# Shaping a minibinder for a SWIM zinc finger protein

How does one small protein fit a surface that is oily in places and charged in others? The target, a SWIM zinc finger family protein from Oscillospiraceae, offers aromatic side chains, a basic patch and a long, glutamate-rich helix. A binder has to cover nonpolar surface without leaving charges stranded away from water.

Every structure here is computed, and each gain or loss in binding is a prediction, not a measurement.

The target's sequence: MGLLECASGVSVWRGYDYYNEKKVKNLTETASGVFTADVIGTASEPYVVEVDVAHPRKSTCNCPHADGKRIVCKHMVATYFTAYPEEAVRFYREYLKAQEEAEQYEEKLYDRVQEYVGHMKKNELQQALLELLFDGPEWQFERFVRDHDLDE

The starting binder, 71 residues long: DDDDDDDDDDDAEYDPSNPRAYFRKFVEGMVEIIFRRHRHSHGHGRRSRRSYRLAKYAAMWLAKYLFRRNQ

Modelled complex:
Amino acid sequence: MGLLECASGVSVWRGYDYYNEKKVKNLTETASGVFTADVIGTASEPYVVEVDVAHPRKSTCNCPHADGKRIVCKHMVATYFTAYPEEAVRFYREYLKAQEEAEQYEEKLYDRVQEYVGHMKKNELQQALLELLFDGPEWQFERFVRDHDLDE
Amino acid sequence: DDDDDDDDDDDAEYDPSNPRAYFRKFVEGMVEIIFRRHRHSHGHGRRSRRSYRLAKYAAMWLAKYLFRRNQ
């Protein structure tokens, strides 16, 4: 299990932002896959970070969030990205691909629904509409009743 | 010290007996932060629901990439 999988989704993104904002200083590889760094946060003094890539939960940071805990905080994530900037590039590239895929999927889904509805027979349309009104949310049914003056 | 993280991560601890719950919590965090990055672009309502759906899709894709399961 890699270091990024040991962090929360929020901490991965926050660590990516810290990396891009150049908040990681004095990165040093002290052993194979073990890095130390100073990370500028909101405190007056930088946080002291050690990342162990092979054993991510052994990583340490003196920030209040991670101190004394077996978690991977955003400062450790930022240090990791600084040590492996190609991973930061791939992370963001995958994010952009994910956004593009989601937008394409949504667009195709709407197109397929529109085409399907456009080929439905009149009785099928009536049945589908009644199902949506009766099984759907109350506000939708009530709006339909009002818009067509059916409550008179 | 960082006020953005403190509430989201304190109780999240990896449970090796329930990796699916851990993955779900990771995705939920990812959805929230992706949605937050986009919510100021447009008004709320129908666009917000679409933005949230897109954030869910993107978060799932990205989580699968990070967990490196052969998908």
């Amino acid at each position: 299990m890699g270091l990024l999988e040991c962090a929360s989704g929020v901490s991965v993104w926050r660590g990516y932002d810290y990396y891009n904002e150049k908040k990681v200083k004095n990165l040093t590889e002290t052993a194979s896959g073990v890095f130390t760094a100073d990370v500028i946060g909101t405190a007056s003094e930088p946080y002291v970070v050690e990342v162990d890539v092979a054993h991510p939960r052994k990583s340490t940071c003196n920030c209040p969030h991670a101190d004394g805990k077996r978690i991977v905080c955003k400062h450790m994530v930022a240090t990791y990205f600084t040590a492996y900037p190609e991973e930061a590039v791939r992370f963001y590239r995958e994010y952009l691909k994910a956004q593009e895929e989601a937008e394409q999927y949504e667009e195709k889904l709407y197109d397929r629904v529109q085409e399907y509805v456009g080929h439905m027979k009149k009785n099928e349309l009536q049945q589908a509409l009644l199902e949506l009104l009766f099984d759907g949310p109350e506000w939708q049914f009530e709006r339909f009743v009002r818009d067509h003056d059916l409550d008179e | 010290d960082d006020d953005d993280d403190d509430d989201d991560d304190d109780d999240a601890e990896y449970d090796p007996s329930n990796p699916r719950a851990y993955f779900r919590k990771f995705v939920e965090g990812m959805v929230e932060i992706i949605f937050r990055r986009h919510r100021h672009s447009h008004g709320h309502g129908r666009r917000s629901r679409r933005s949230y759906r897109l954030a869910k899709y993107a978060a799932m894709w990205l989580a699968k990439y990070l967990f490196r399961r052969n998908q």

Each step changes the working design, meaning the best binder so far. Changed residues always belong to the binder.

## D5E, Y65F and R68Q

In the binder's first helix, D5 lies against target R14 and forms a salt bridge with target K74. In the third, Y65 rests on target E94, while R68 has no regular partner. What happens with D5E, Y65F and R68Q?

The modelled interface deteriorates, and the starting design stays. The variant cannot be placed reliably, so its contacts cannot show which change is responsible.

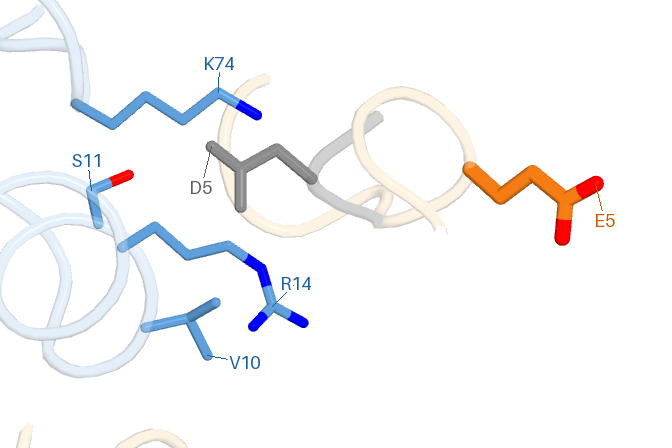
D5E, overlaid on the earlier pose, with the old side chain gray, the new one orange and target V10, S11, R14 and K74 blue. Here and below, any dashes link polar atoms that lie close in one sampled model; the text follows the consensus of the predictions, so the two can differ.

## Y57F

Y57, in the third helix, leans on target A102 and Y105. Does removing its hydroxyl with Y57F matter?

The modelled interface improves, and Y57F is carried forward. F57 keeps both partners and adds target E101, while binder D8 gains a backbone hydrogen bond to target H65. A less polar ring may settle more easily against this stretch of helix.

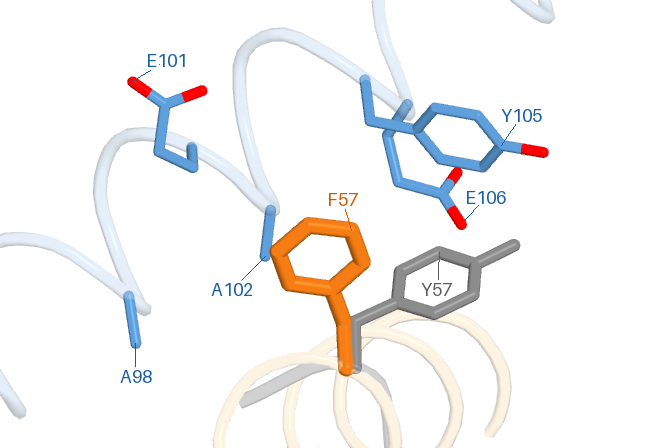
Y57F beside target A98, E101, A102, Y105 and E106.

## D10E, A12V, I33Q and L54I

Loop residue D10 grazes target S8 and V10, and A12 grazes target I71. I33, in the second helix, meets target V10 and W13; L54, in the third, meets target A102, E103 and E106. How do D10E, A12V, I33Q and L54I fare?

Together they improve the modelled interface, and all four join the working design. Their own partners are nearly unchanged, but binder M30 now reaches target F91, and binder R69 approaches the like-charged target R90. Better nonpolar packing may outweigh that repulsion, though no single change can take the credit.

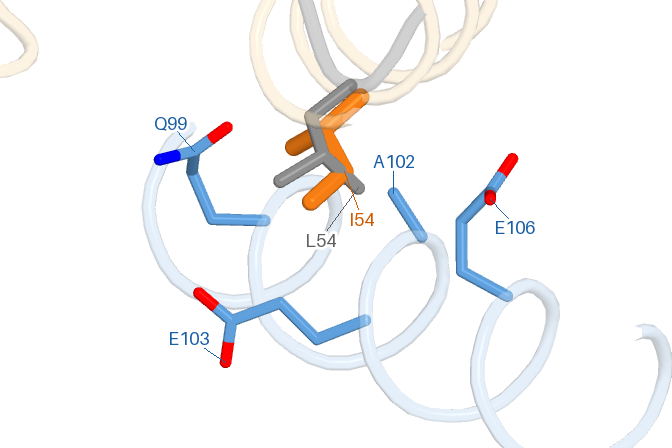
L54I among target Q99, A102, E103 and E106.

## D6K, V12T, G29Y and L62M

D6 makes a backbone hydrogen bond to target H65, V12 brushes target I71, and second-helix G29 skims target G9 and V10. Third-helix L62 nestles among target W13, F91, E94 and Y95. What follows from D6K, V12T, G29Y and L62M?

The modelled interface deteriorates sharply, and the set is dropped. No dependable arrangement emerges. Crowding at the former glycine, a reversed charge and disturbed packing around binder position 62 are all possible causes.

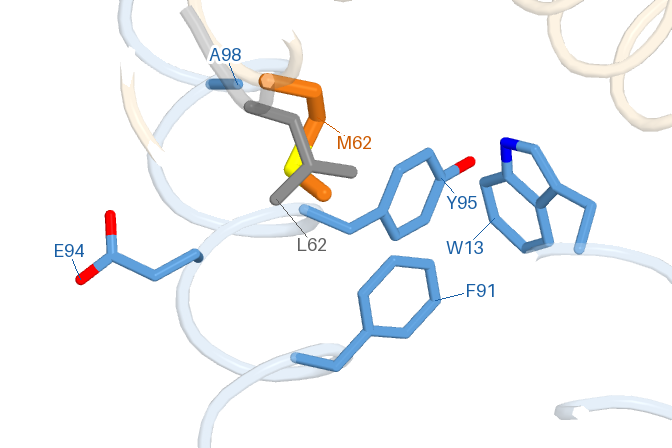
L62M with target W13, F91, E94, Y95 and A98.

## D11T, F57H, Y65K and R69L

Loop residue D11 hydrogen-bonds to target S8, S11 and H65. F57 covers target E101, A102 and Y105, Y65 touches target E94, and R69 pairs with target E87 near target R90. What do D11T, F57H, Y65K and R69L do?

The modelled interface holds about level, so the working design stands. T11 and L69 have no lasting partners, H57 loses target E101, and K65 only grazes target E94. Relief of the repulsion from target R90 might compensate, but the contacts do not fully explain the result.

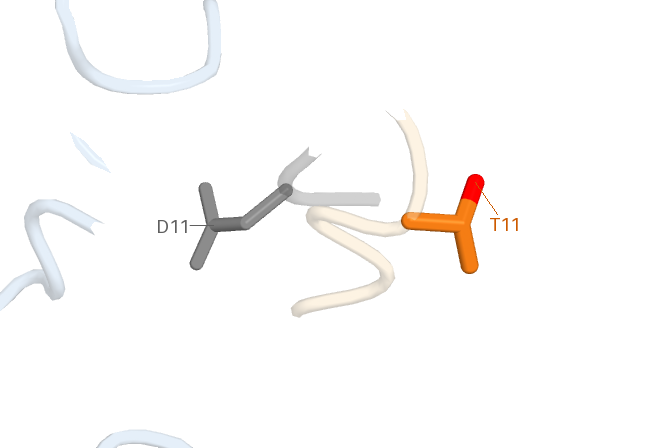
D11T, with the old binder overlaid on the new pose and no target residue near enough to draw.

## Y65I

Y65 still lays its ring against target E94. How does Y65I, a smaller, branched replacement, compare?

The modelled interface deteriorates, and tyrosine stays. I65 only skims target R90 and E94, and binder F26 loses target E5, A7 and S8. Isoleucine may lack the reach this position needs, with effects that spread to the second helix.

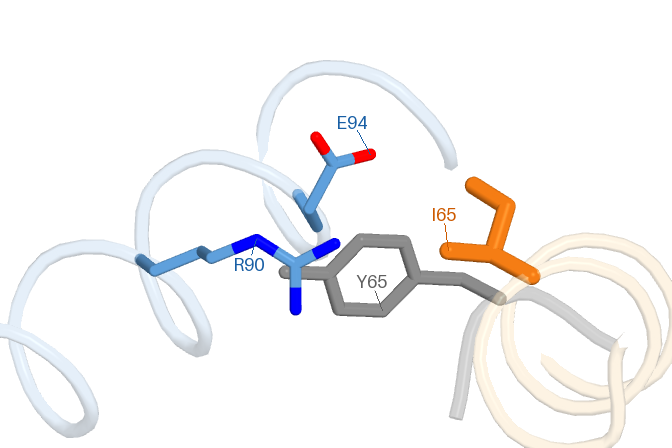
Y65I near target R90 and E94.

## H42R

H42, in the loop between the second and third helices, has no consistent target contact. What does a positive charge from H42R bring?

The modelled interface is essentially unchanged, and the change is not kept. R42 finds no steady partner either, probably remaining in water.

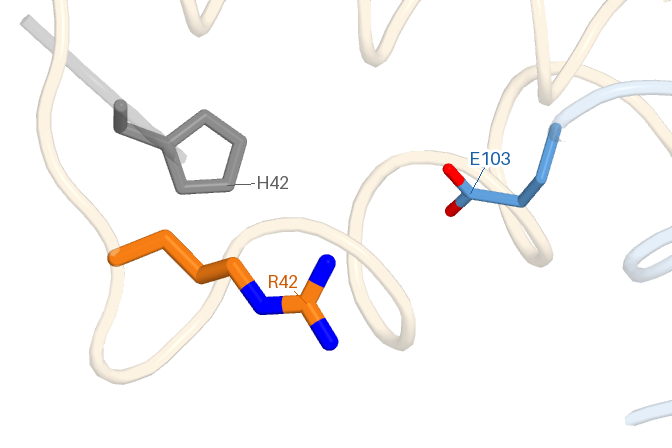
H42R near target E103, with the old binder overlaid on the new pose.

## L66I

L66, late in the third helix, sits against target L4 and F91. Does moving its branch point with L66I make a difference?

The modelled interface stays much the same, so leucine remains. I66 keeps both partners and adds target E5, which binder F26 loses. This spot seems to accept either nonpolar shape.

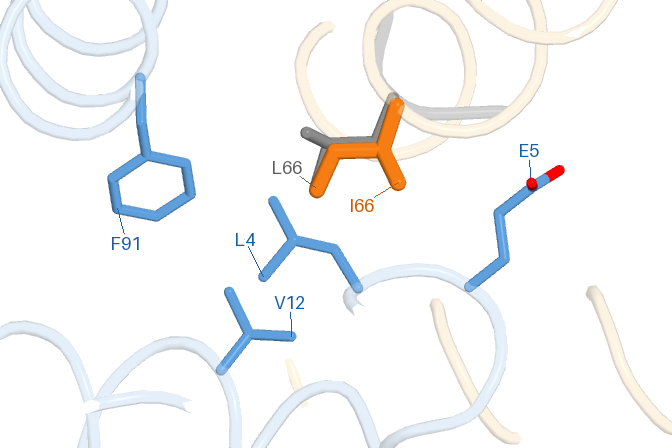
L66I with target L4, E5, V12 and F91.

## D6N, I34M, R37A and I54L

D6 contacts target H65, and I54 lies along target A102, E103 and E106. In the second helix, I34 meets target W13 and Y95, while R37 rests on target W13 and pairs with target D17. Where do D6N, I34M, R37A and I54L lead?

They bring a large deterioration in the modelled interface and are discarded. The binder has no trustworthy placement. Altering two neighbours of target W13 at once may be costly, but the four effects cannot be separated.

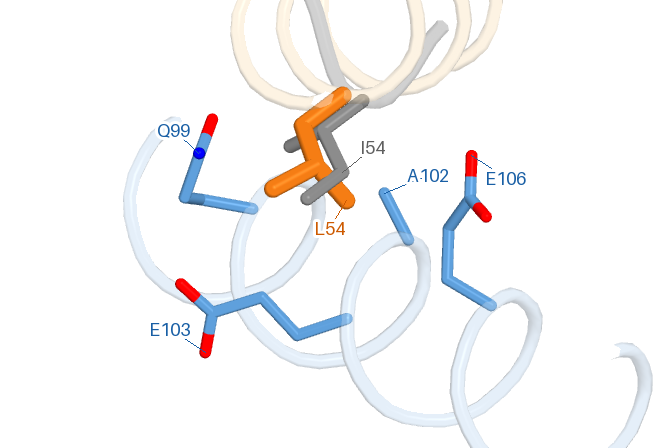
I54L beside target Q99, A102, E103 and E106.

## L66R

L66 makes nonpolar contact with target L4 and F91. What if L66R puts a charge there?

The modelled interface is about as good as before, and the working design keeps leucine. R66 gives up both contacts but forms salt bridges with target E5 and E94, while binder Y22 loses hydrogen bonds to the backbone of target E5 and C6. The gains and losses appear to cancel.

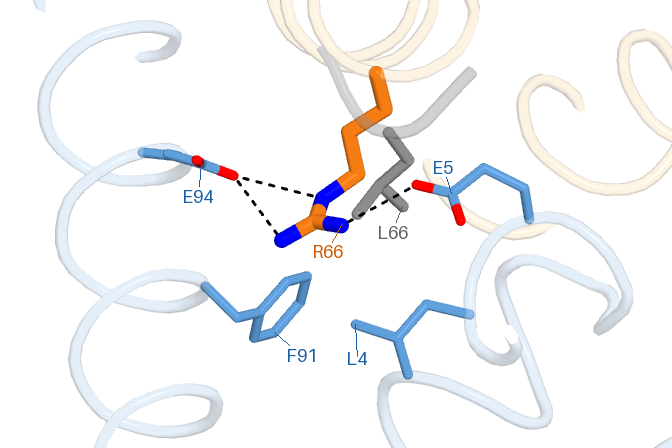
L66R among target L4, E5, F91 and E94.

## L66K

And what if L66K replaces that same leucine, beside target L4 and F91, with lysine?

The modelled interface deteriorates, and lysine is rejected. K66 touches target E5 without a salt bridge, and binder Y22 loses the same hydrogen bonds. Lysine seems to pay the price that arginine pays, without the compensation offered by arginine's broader charged group.

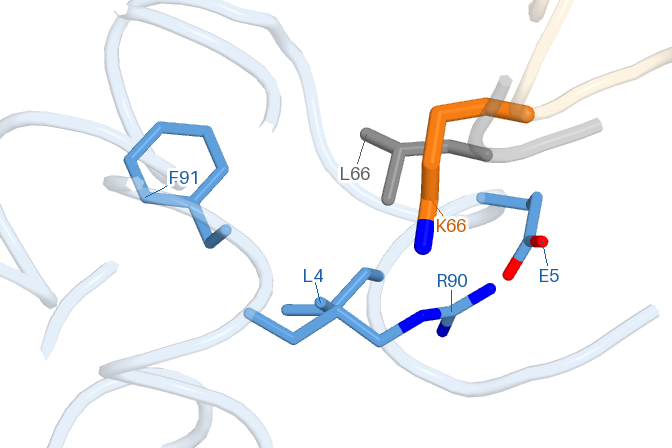
L66K among target L4, E5, R90 and F91.

## Y14E, R37L, F57L and A58G

Loop residue Y14 touches target M1 and R57, and R37 engages target W13 and D17. F57 covers target E101, A102 and Y105, and A58 faces target A98. How do Y14E, R37L, F57L and A58G turn out?

None is kept, because the modelled interface deteriorates. E14 loses target M1, L37 loses both partners, L57 loses target E101, and G58 makes only glancing contact. Thinner packing and glycine's tendency to loosen helices could both contribute.

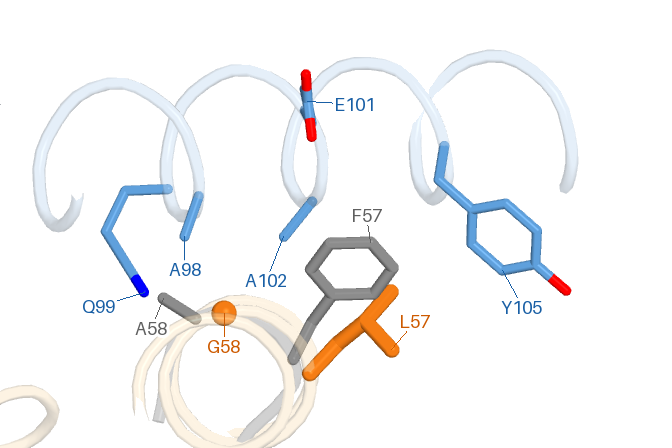
F57L and A58G along target A98, Q99, E101, A102 and Y105.

## Y22H, W61K and Y65W

Second-helix Y22 hydrogen-bonds to the backbone of target E5, C6 and A7. Third-helix W61 hydrogen-bonds to target E94 and covers target K97, A98 and E101, while Y65 touches target E94. What comes of Y22H, W61K and Y65W?

The modelled interface improves, and all three are carried forward. H22 keeps the bond to target E5, K61 forms a salt bridge with target E101, and W65 spreads across target R90, F91 and E94. Binder R69 also pairs with target E5 and escapes target R90. Better charge matching and a broader ring plausibly help, though neither is tested alone.

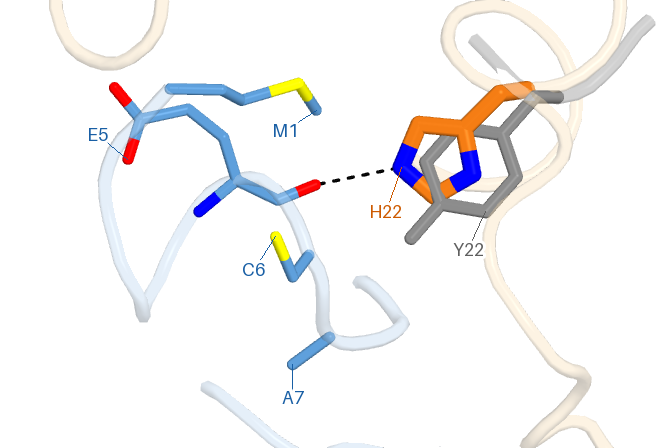
Y22H beside target M1, E5, C6 and A7.

## A58Y

A58 presents only a methyl group to target A98. What does the much larger ring of A58Y do?

The modelled interface deteriorates severely, and alanine stays. Y58 touches target Y95, A98, Q99 and A102 and hydrogen-bonds to that glutamine, but binder I54 loses target A102 and E103. The ring probably wedges the helices apart: one residue can gain contacts at the expense of the overall fit.

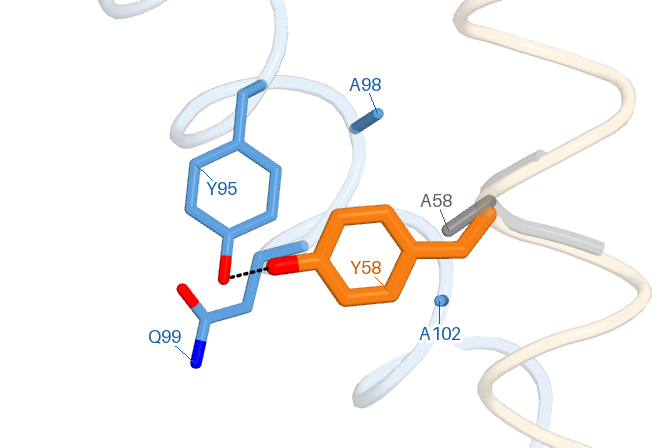
A58Y against target Y95, A98, Q99 and A102.

## D7E, H38N and F57R

First-helix D7 brushes target R14, loop residue H38 rests on target Q99, and F57 covers target E101, A102 and Y105. What is the effect of D7E, H38N and F57R?

The modelled interface shows no clear gain or loss, so the working design stands. E7 grazes target H65, and N38 hydrogen-bonds to target Q99. Binder R57 keeps target A102 and Y105, hydrogen-bonding to the latter, so its long side chain may partly replace the ring.

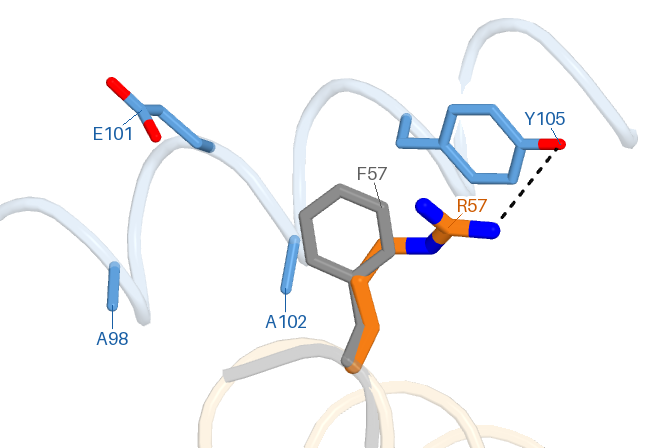
F57R with target A98, E101, A102 and Y105.

## E10N, I34L, K61N and L62P

E10 skims target S8 and V10, I34 meets target W13 and Y95, and K61 pairs with target E101. L62 sits among target W13, F91, E94 and Y95. How does the design respond to E10N, I34L, K61N and L62P?

Its modelled interface deteriorates steeply, and the changes are dropped. No reliable binding geometry is predicted. Proline is a natural suspect, since it breaks a helix's backbone hydrogen bonding, but the other changes may share the blame.

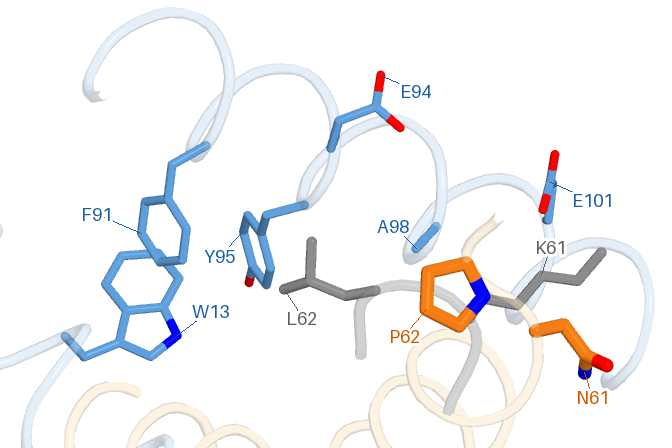
L62P and K61N near target W13, F91, E94, Y95, A98 and E101.

## D1S, D8Q and R37L

Terminal D1 has no regular partner, first-helix D8 contacts target H65 and pairs with target K74, and R37 engages target W13 and D17. What happens when D1S, D8Q and R37L remove these charges?

The modelled interface comes out about even, and the set is not adopted. S1 hydrogen-bonds to target R14, Q8 keeps a backbone hydrogen bond to target H65, and L37 still touches target W13. Both salt bridges vanish, suggesting that they contribute little or that the new bond offsets them.

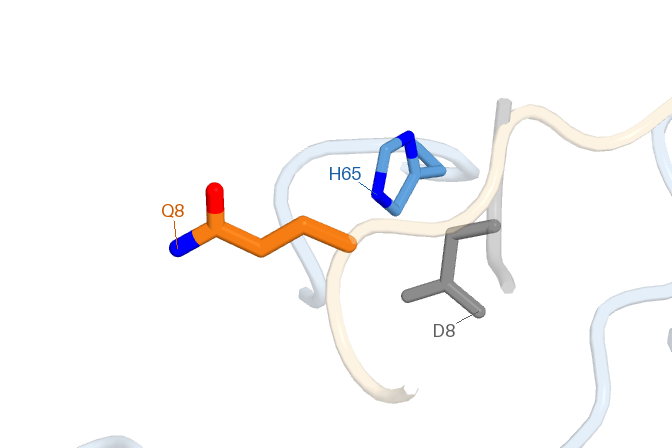
D8Q beside target H65, with the old binder overlaid on the new pose.

## I34L, R50D and A58P

I34 lies against target W13 and Y95, third-helix R50 against target E106, and A58 against target A98. What do I34L, R50D and A58P produce?

The modelled interface deteriorates greatly, and the working design is retained. The variant cannot be positioned with confidence. Proline may distort the helix and aspartate may repel target E106, while the role of I34L remains unresolved.

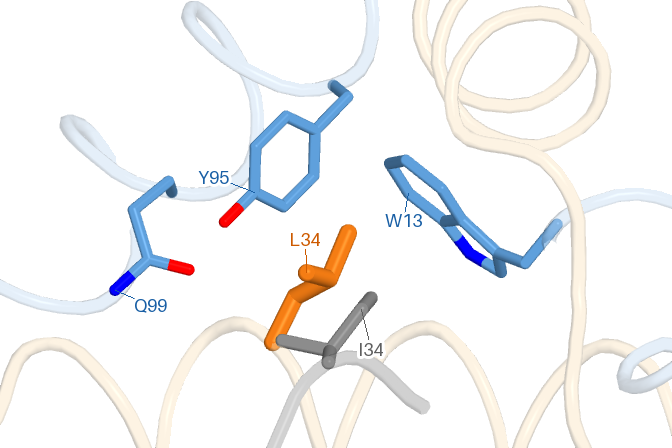
I34L, overlaid on the earlier pose, with target W13, Y95 and Q99.

## What this target wants from a binder

The best design carries D10E, A12V, Y22H, I33Q, L54I, Y57F, W61K and Y65W. Its modelled interface is far better than the starting one and is predicted with confidence.

Its sequence: DDDDDDDDDEDVEYDPSNPRAHFRKFVEGMVEQIFRRHRHSHGHGRRSRRSYRIAKFAAMKLAKWLFRRNQ

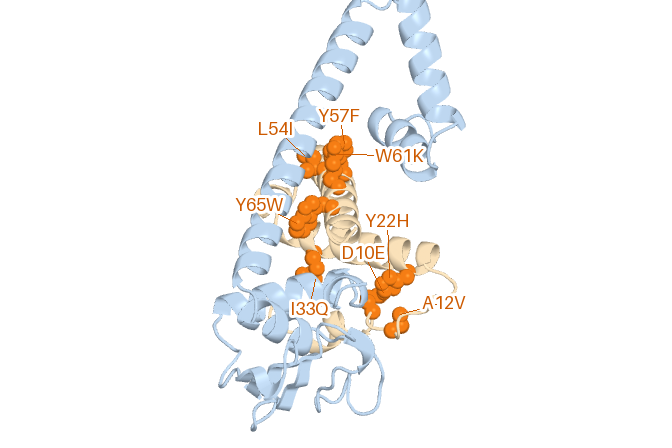
The final complex, with the target pale blue, the binder pale orange and side chains that differ from the start as orange spheres.

The predictions favor a nonpolar centre, with binder M30, I34 and L62 around target W13, F91 and Y95, and binder F26 against target A7, S8, G9 and V12. Every set that changes binder 34 or 62 fares much worse, although neither position is tested alone.

Along the target's long helix, they favor a branched nonpolar residue at binder 54, phenylalanine over tyrosine at 57, a small alanine at 58 and, apparently, a broad ring at 65. Binder 66 accepts leucine, isoleucine or a salt-bridging arginine.

At the polar edges, the favored design sets binder R53, K61 and R69 against target glutamates. Binder D11 hydrogen-bonds to target S8 and S11, and binder H22 to the backbone of target E5, though some edge contacts seem dispensable.

The predictions argue against a bulky ring at binder 58, isoleucine at 65 and lysine at 66. Less directly, they discourage proline or glycine within the third helix, and an acidic side chain facing the target's glutamates.